# Mutational analysis of a minibinder against a Tsukamurella siderophore-interacting protein

The target was a siderophore-interacting protein from Tsukamurella, possibly one domain of it.

Target sequence: RMLIDVAEHGHGPAIDWFRAARPGWRLLAAGPRSWYEPAADAARHVLAGDLAALPALARILEETPADVDVTVIAEVLDRSEIAYLPERPGTEVIALVGTGNGAAPSRLPEVLRTVDLPTDGYLWLAGEAADTRAAKKHVRALGWARDRADIVGYWRHDAEAWTKRFEAAG

Starting minibinder: QRLDPDAEEVLLLEIEEVRRVGAAIRLAVNETRIFPVAPEALARYGDRPDTYVLTDEDYGAGVRIRDD

Folding the sequences together gives this model.
Amino acid sequence: RMLIDVAEHGHGPAIDWFRAARPGWRLLAAGPRSWYEPAADAARHVLAGDLAALPALARILEETPADVDVTVIAEVLDRSEIAYLPERPGTEVIALVGTGNGAAPSRLPEVLRTVDLPTDGYLWLAGEAADTRAAKKHVRALGWARDRADIVGYWRHDAEAWTKRFEAAG
Amino acid sequence: QRLDPDAEEVLLLEIEEVRRVGAAIRLAVNETRIFPVAPEALARYGDRPDTYVLTDEDYGAGVRIRDD
């Protein structure tokens, strides 16, 4: 038996389907594959994401061996949402509250530059496409091997709506 | 992007239970069939209102499969 977690944020046909879903409905999915492939020899992991990534972050924390030094950067709209993450002794959790997630410009790229991120560590990051592109450029500039970072764009702003929202304020 | 476009199989999953867990909608599902990945299988099932086809876009939006 399997569980499928869907981050509930935003609007659209996809999330509307999941909100309406009930027993007897069906999914077609690509077969089981790892969505997270940490470098086996990395003793330090930095895990970063927004609300879209929160279920993935939770699963990764559950699967990370206890002897790995972990820092989590979670960007949420309400601090209570951090409670979704499993408790893990010795793990630093940096909560960014009220930014990103379509509500305001994300602070993930800025904060990622401030944490200790050694090139022999492992980085997992998921979030908005422009933010993840910026994170890839940063990691590449640090000279990281390709297999030490998994950086995935989970969603993107509607560029026209985003621009209208902020121009109307002016 | 780290979504897995080289998946070799397609799962047909039936929802048994839906509940809310924190910021997530959690679906408990049973696997009922496994197919080789084929465009006709995806097209055949994808036009039903009670069936959703998970794509790379959904995995990028934070849909995640896990064991119970």
């Amino acid at each position: 038996r399997m569980l499928i977690d869907v981050a509930e944020h935003g609007h659209g046909p996809a999330i509307d389907w999941f909100r309406a879903a009930r027993p007897g409905w069906r999914l077609l999915a690509a077969g089981p594959r790892s969505w997270y492939e940490p470098a086996a020899d990395a003793a330090r992991h930095v895990l970063a994401g927004d609300l879209a990534a929160l279920p993935a972050l939770a699963r990764i924390l559950e699967e990370t061996p206890a002897d790995v030094d972990v820092t989590v950067i979670a960007e949420v709209l309400d601090r209570s949402e951090i409670a979704y993450l499993p408790e893990r002794p010795g793990t630093e959790v940096i909560a960014l509250v009220g930014t990103g997630n379509g509500a305001a410009p994300s602070r993930l790229p800025e904060v990622l530059r401030t944490v200790d991120l050694p090139t022999d560590g492992y980085l997992w990051l998921a979030g908005e496409a422009a933010d993840t592109r910026a994170a890839k450029k940063h990691v590449r500039a640090l000279g990281w091997a390709r297999d030490r970072a998994d950086i995935v764009g989970y969603w993107r702003h509607d560029a026209e709506a985003w621009t209208k929202r902020f121009e109307a304020a002016g | 992007q780290r979504l897995d476009p080289d998946a070799e199989e397609v799962l047909l999953l039936e929802i048994e239970e839906v509940r809310r867990v924190g910021a997530a909608i959690r679906l408990a599902v049973n696997e009922t069939r496994i197919f080789p990945v084929a465009p006709e299988a995806l097209a055949r099932y994808g036009d039903r209102p009670d069936t959703y086809v998970l794509t790379d876009e959904d995995y990028g939006a934070g849909v995640r499969i896990r064991d119970d």

All structures were predicted, and every verdict on binding came from scoring those models rather than from measurement.

## 1. D6E and I15Q

Binder loop residue D6 hydrogen-bonded through backbone to target R33, while I15, in the first strand, lay against target W17, P23 and W25. The double mutant was expected to be a far weaker binder and was discarded. It could not be placed reliably on the target. Glutamine may have suited that nonpolar patch poorly, although neither mutation was tested alone.

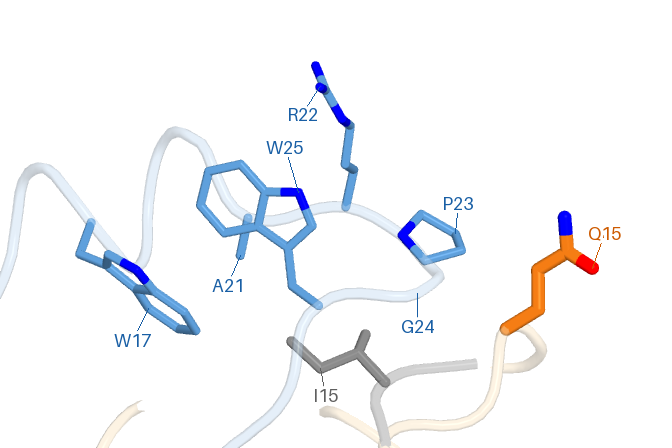
I15Q overlaid on the earlier pose near target W17, P23 and W25, with the old side chain gray, the new one orange and target residues blue. Only one of the repeated predictions is pictured each time, with dashes for its possible hydrogen bonds; the text goes by what most predictions agree on, which may be fewer bonds.

## 2. V29L

In the binder's second strand, V29 paired with the backbone of target M2 and touched M2 and I4. Predicted affinity fell, so valine stayed. Leucine reached target L27 but lost side-chain contact with M2, and binder D68 lost its salt bridge to target R1. Branching farther from the backbone may have fitted less well.

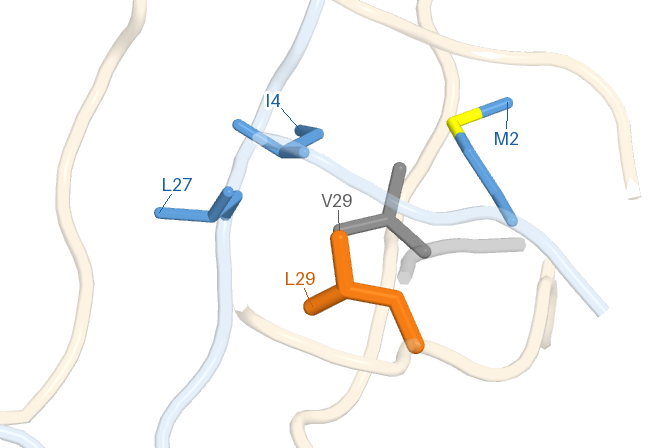
V29L with target M2, I4 and L27.

## 3. Y52E

Y52, in the binder's third strand, rested among target A14, W17, F18 and L27. Predicted binding was about the same, and the mutation was not retained. Glutamate kept only W17 of these neighbours but preserved the backbone bonds to target R26 and L28, suggesting that strand pairing mattered more than the ring.

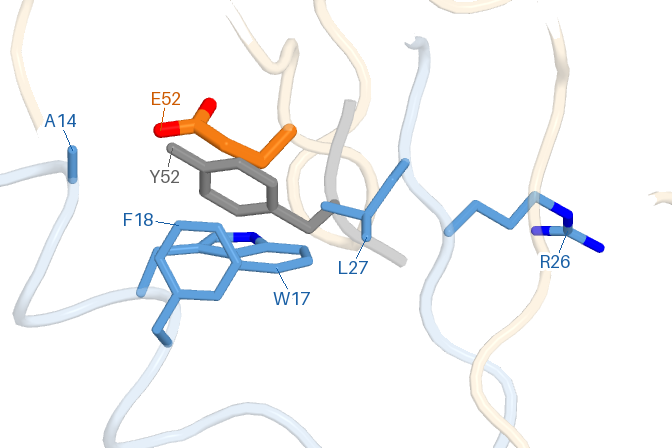
Y52E with target A14, W17, F18, R26 and L27.

## 4. A23P

Binder A23, in the loop before the second strand, made only a backbone bond to target E8. The mutant was predicted to bind more tightly and became the best design so far. Proline kept that bond and met target L51, L54, E81 and Y84. Its ring probably covered this largely hydrophobic patch while stiffening the loop.

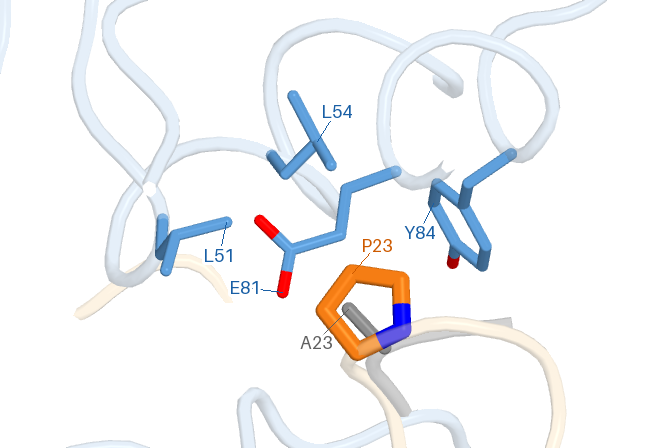
A23P with target L51, L54, E81 and Y84.

## 5. A7M

Binder loop residue A7 by now had no consistent target contact. Predicted affinity rose, and M7 was carried forward alongside P23. Methionine found no steady partner either, although binder V10 gained contact with target A30, and binder I15 with target R22. Any benefit was presumably indirect.

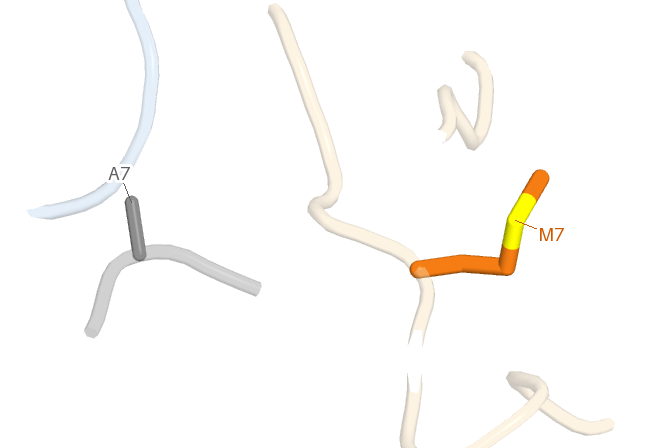
A7M, with the old binder overlaid on the new pose and no target residue close enough to draw.

## 6. E57H

E57, in the binder's second helix, had no regular partner on the target. The mutant scored level with the best design so far and was set aside. Histidine was equally unengaged, and new contacts from binder Y59 to target A30 and P32 brought no evident advantage.

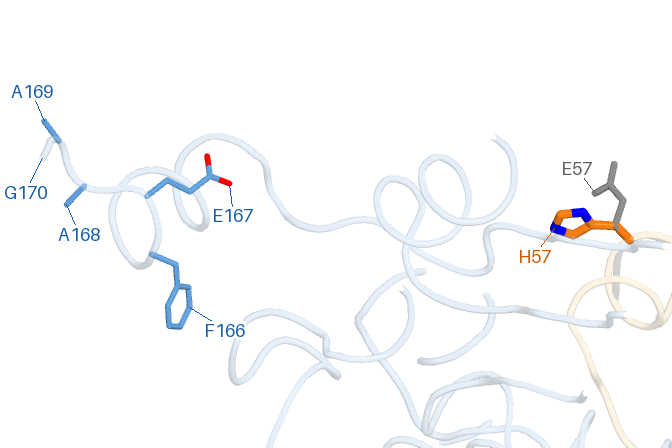
E57H with target residues F166 to G170.

## 7. L42F and T55R

L42, in the binder's first helix, grazed target L28 and A30, whereas loop residue T55 made no lasting contact. Together the mutations were predicted to impair binding, and both were dropped. F42 leaned on target L28, R55 remained free, and binder I15 lost target R22. These small shifts did not clearly explain the decline.

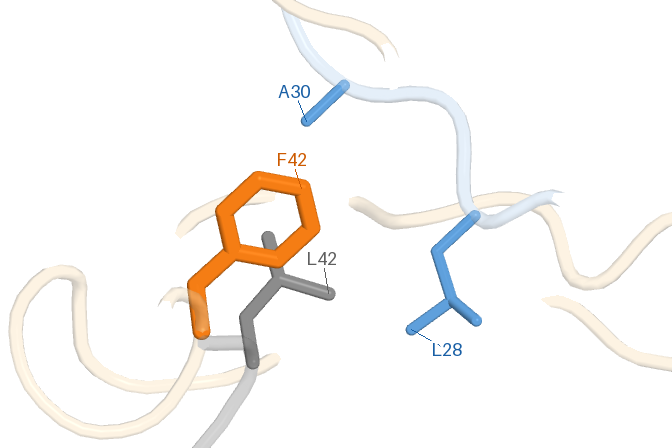
L42F with target L28 and A30.

## 8. V29M

Binder V29 still contacted target M2 and I4. With methionine, predicted affinity was essentially unchanged, and valine was kept. M29 held both contacts and added target L27. Unlike leucine, its flexible, unbranched chain apparently accommodated the extra length without giving up M2.

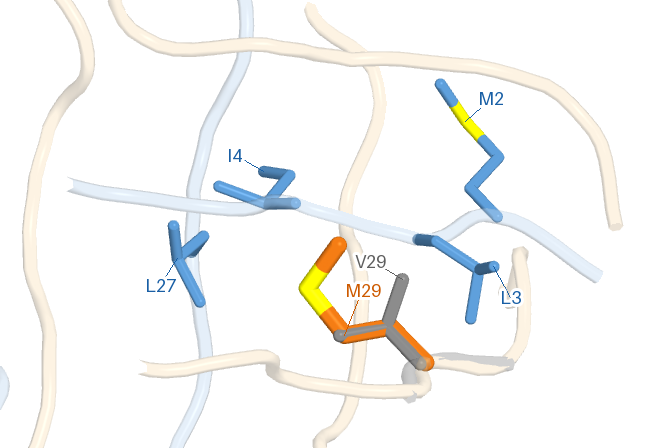
V29M with target M2, L3, I4 and L27.

## 9. P23R

Binder P23 sat against target L51, L54 and Y84. The arginine mutant was far inferior by the score and was rejected. The backbone bond to target E8 survived, but all three side-chain contacts vanished, and binder V21 and A24 also lost target Y84. A long, charged chain seemed ill suited to the patch that proline covered.

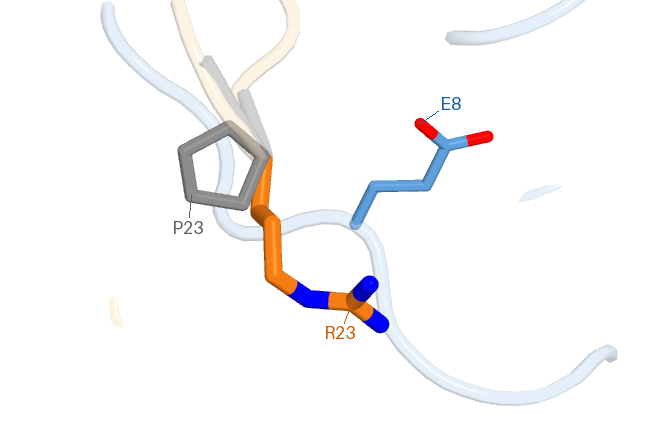
P23R near target E8, with the old binder overlaid on the new pose.

## 10. L27Q and A61G

Binder L27, in the second strand, paired with target I4 and touched target F18 and L27. Binder A61, in the second helix, only brushed target Y154. Predicted affinity fell sharply, and the pair was abandoned. No dependable binding mode emerged. A polar amide among hydrophobic residues was a plausible cause, but glycine might also have loosened the helix.

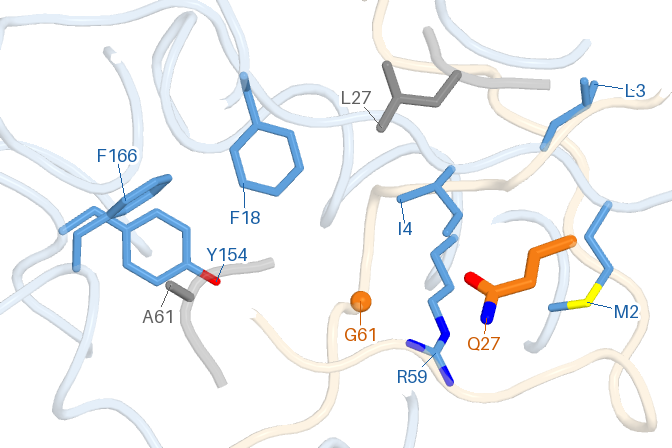
L27Q and A61G overlaid on the earlier pose, with target residues including I4, F18 and Y154.

## 11. D56A

D56, in the binder's second helix, formed a salt bridge with target R33. Removing the charge made little difference to predicted binding, and alanine was not adopted. It merely skimmed target A30 and P32, so the bridge appeared dispensable.

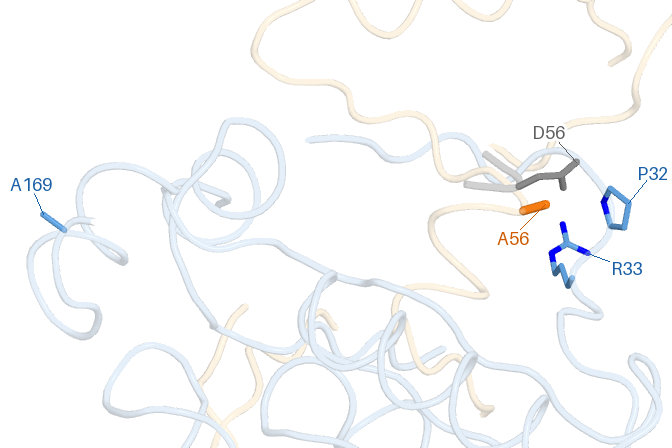
D56A with target P32, R33 and A169.

## 12. D56N

The same aspartate, bridged to target R33, was replaced by its neutral amide. This mutant was expected to bind about equally well and was not kept. Asparagine stayed in marginal contact with R33, again suggesting that the charge contributed little.

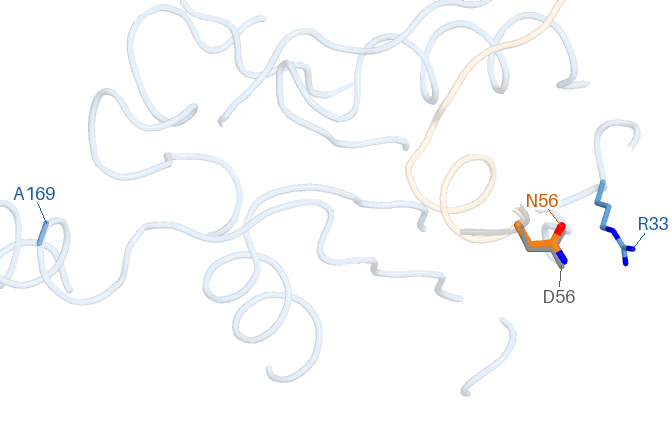
D56N with target R33 and A169.

## 13. R64W

R64, in the binder's fourth strand, formed salt bridges with target D5 and E62, hydrogen-bonded to Y84 and lay along P55, A58 and R59. The mutant was predicted to bind more weakly, so arginine remained. Tryptophan kept the backbone pairing with target D5 and touched W35, P55, A56 and Y154, while binder G60 and G62 lost their bonds to Y154. The new packing probably could not repay the lost polar network.

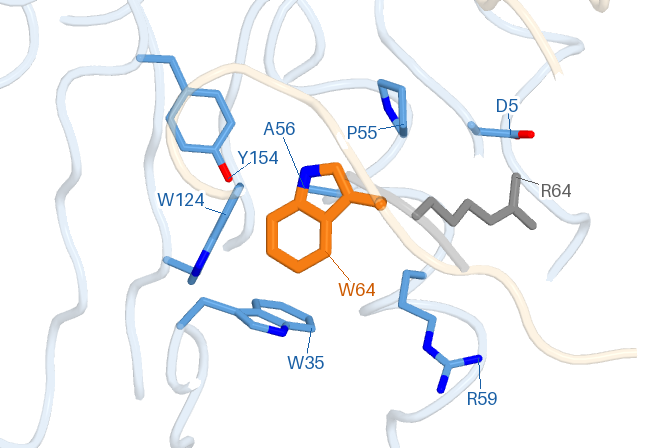
R64W with target residues including D5, W35, P55 and Y154.

## 14. D68E

The binder's terminal D68 touched target R1 and L3, holding R1 by a backbone bond and a salt bridge. Predicted affinity held steady, and the mutation was left out. Glutamate reproduced every contact, suggesting room for either acid.

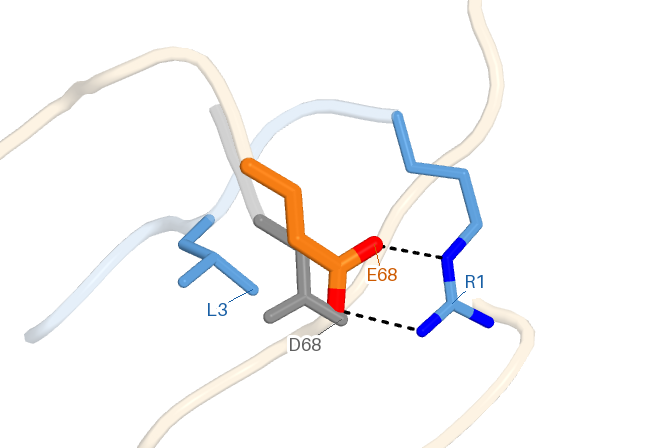
D68E with target R1 and L3.

## 15. L12Y and V63N

L12, in the binder's first strand, lay over target R26 and L28, and loop residue V63 touched target V6. The combination was expected to be a weaker binder and went no further. Y12 kept its neighbours and added a hydrogen bond to R26, whereas N63 lost V6. That hydrophobic loss may have been responsible, though neither mutation was isolated.

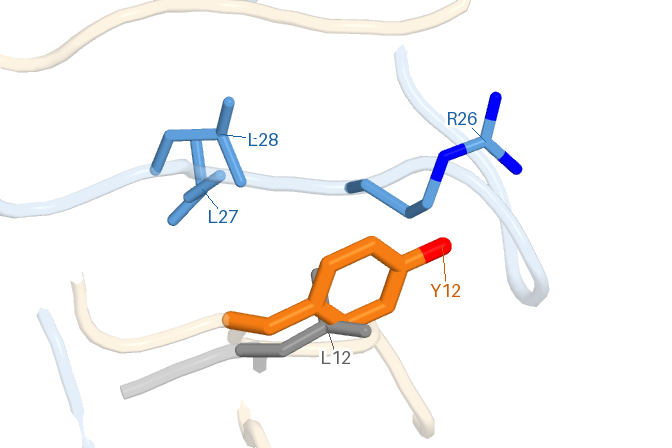
L12Y with target R26, L27 and L28.

## 16. L42F and D50S

Binder L42 lightly contacted target L28 and A30, while loop residue D50 touched target W25 and formed a salt bridge with R26. This pair was inferior by the score and was discarded. F42 again met L28; serine kept W25 and the backbone bond to R26 but lost the bridge, although binder E14 gained one. Phenylalanine, shared with mutant 7, was as plausible a cause as the missing charge.

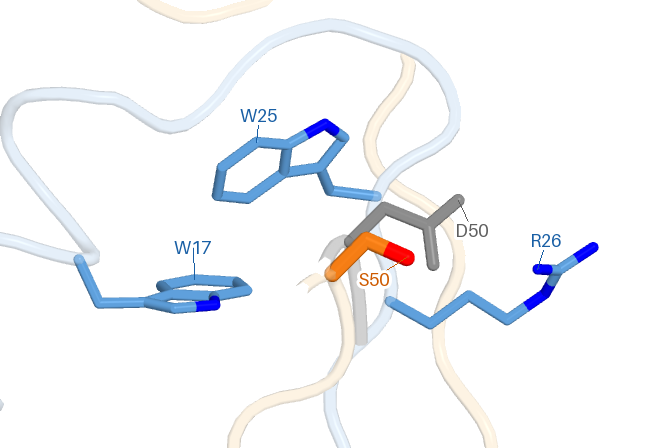
D50S with target W17, W25 and R26.

## 17. P49A

Binder loop residue P49 hydrogen-bonded through its backbone to target W17. Alanine was predicted neither to improve nor to impair binding, and proline stayed. The bond persisted, as was reasonable for one that required no side chain.

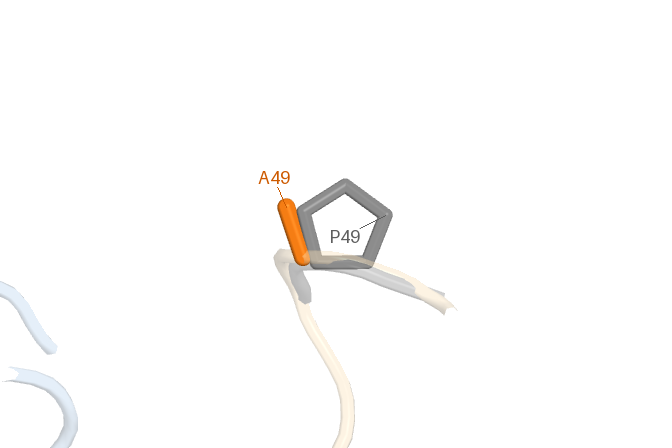
P49A, with no target residue close enough to draw.

## 18. E57Q and D68E

Binder E57 lacked a steady partner, and D68 engaged target R1 and L3. The mutant was comparable by the score and was not pursued. Q57 remained unengaged and E68 preserved the terminal contacts, echoing the earlier tolerance at both positions.

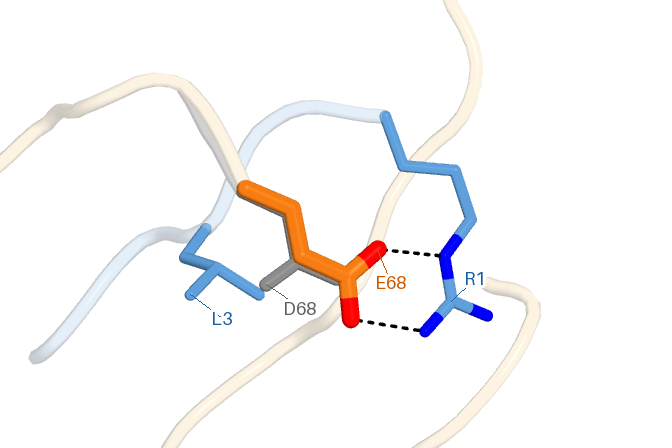
D68E with target R1 and L3.

## 19. D56E and R66H

Binder D56 was bridged to target R33, and R66, in the fourth strand, paired with and rested on target L3. Predicted affinity rose, and both mutations were retained. E56 had no stable contact, whereas H66 kept L3 and also touched and hydrogen-bonded to target D5. Histidine was the likelier contributor, since other replacements of D56 had been neutral, but it was never tested alone.

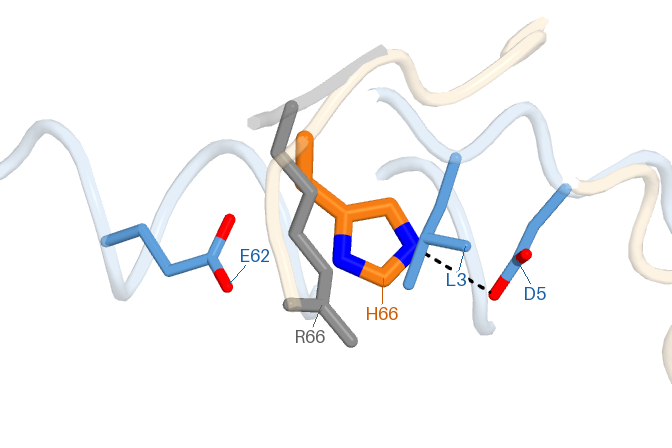
R66H with target L3, D5 and E62.

## The best design and the target's preferences

The best design overall carried A7M, A23P, D56E and R66H and was predicted to bind far more tightly than the starting sequence.

Final sequence: QRLDPDMEEVLLLEIEEVRRVGPAIRLAVNETRIFPVAPEALARYGDRPDTYVLTEEDYGAGVRIHDD

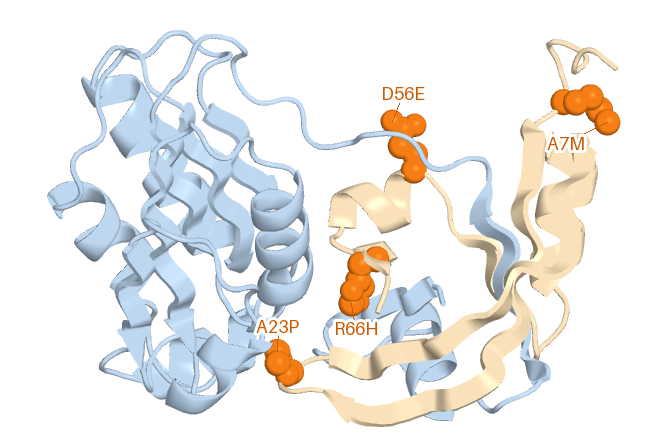
The final complex, with the target pale blue, the binder pale orange and the mutated side chains as orange spheres.

The predictions favored a binder that paired its strands with two target segments, R1 to E8 and G24 to A30, and covered the adjoining nonpolar surfaces. Proline was preferred at binder position 23, against target L51, L54 and Y84, and valine or methionine at 29, against target M2 and I4. Hydrophobic residues at binder 15, 27 and 63 also appeared desirable, although that evidence came only from double mutants.

Polar recognition centred on target D5 and E62, best served by arginine at binder 64 and probably histidine at 66. Methionine was favored at binder 7 without a clear structural reason, while positions 49, 52, 56, 57 and 68 tolerated the replacements tried. The models argued against arginine at 23, leucine at 29 and tryptophan at 64, and more tentatively against phenylalanine at 42 and polar amides on the hydrophobic patches.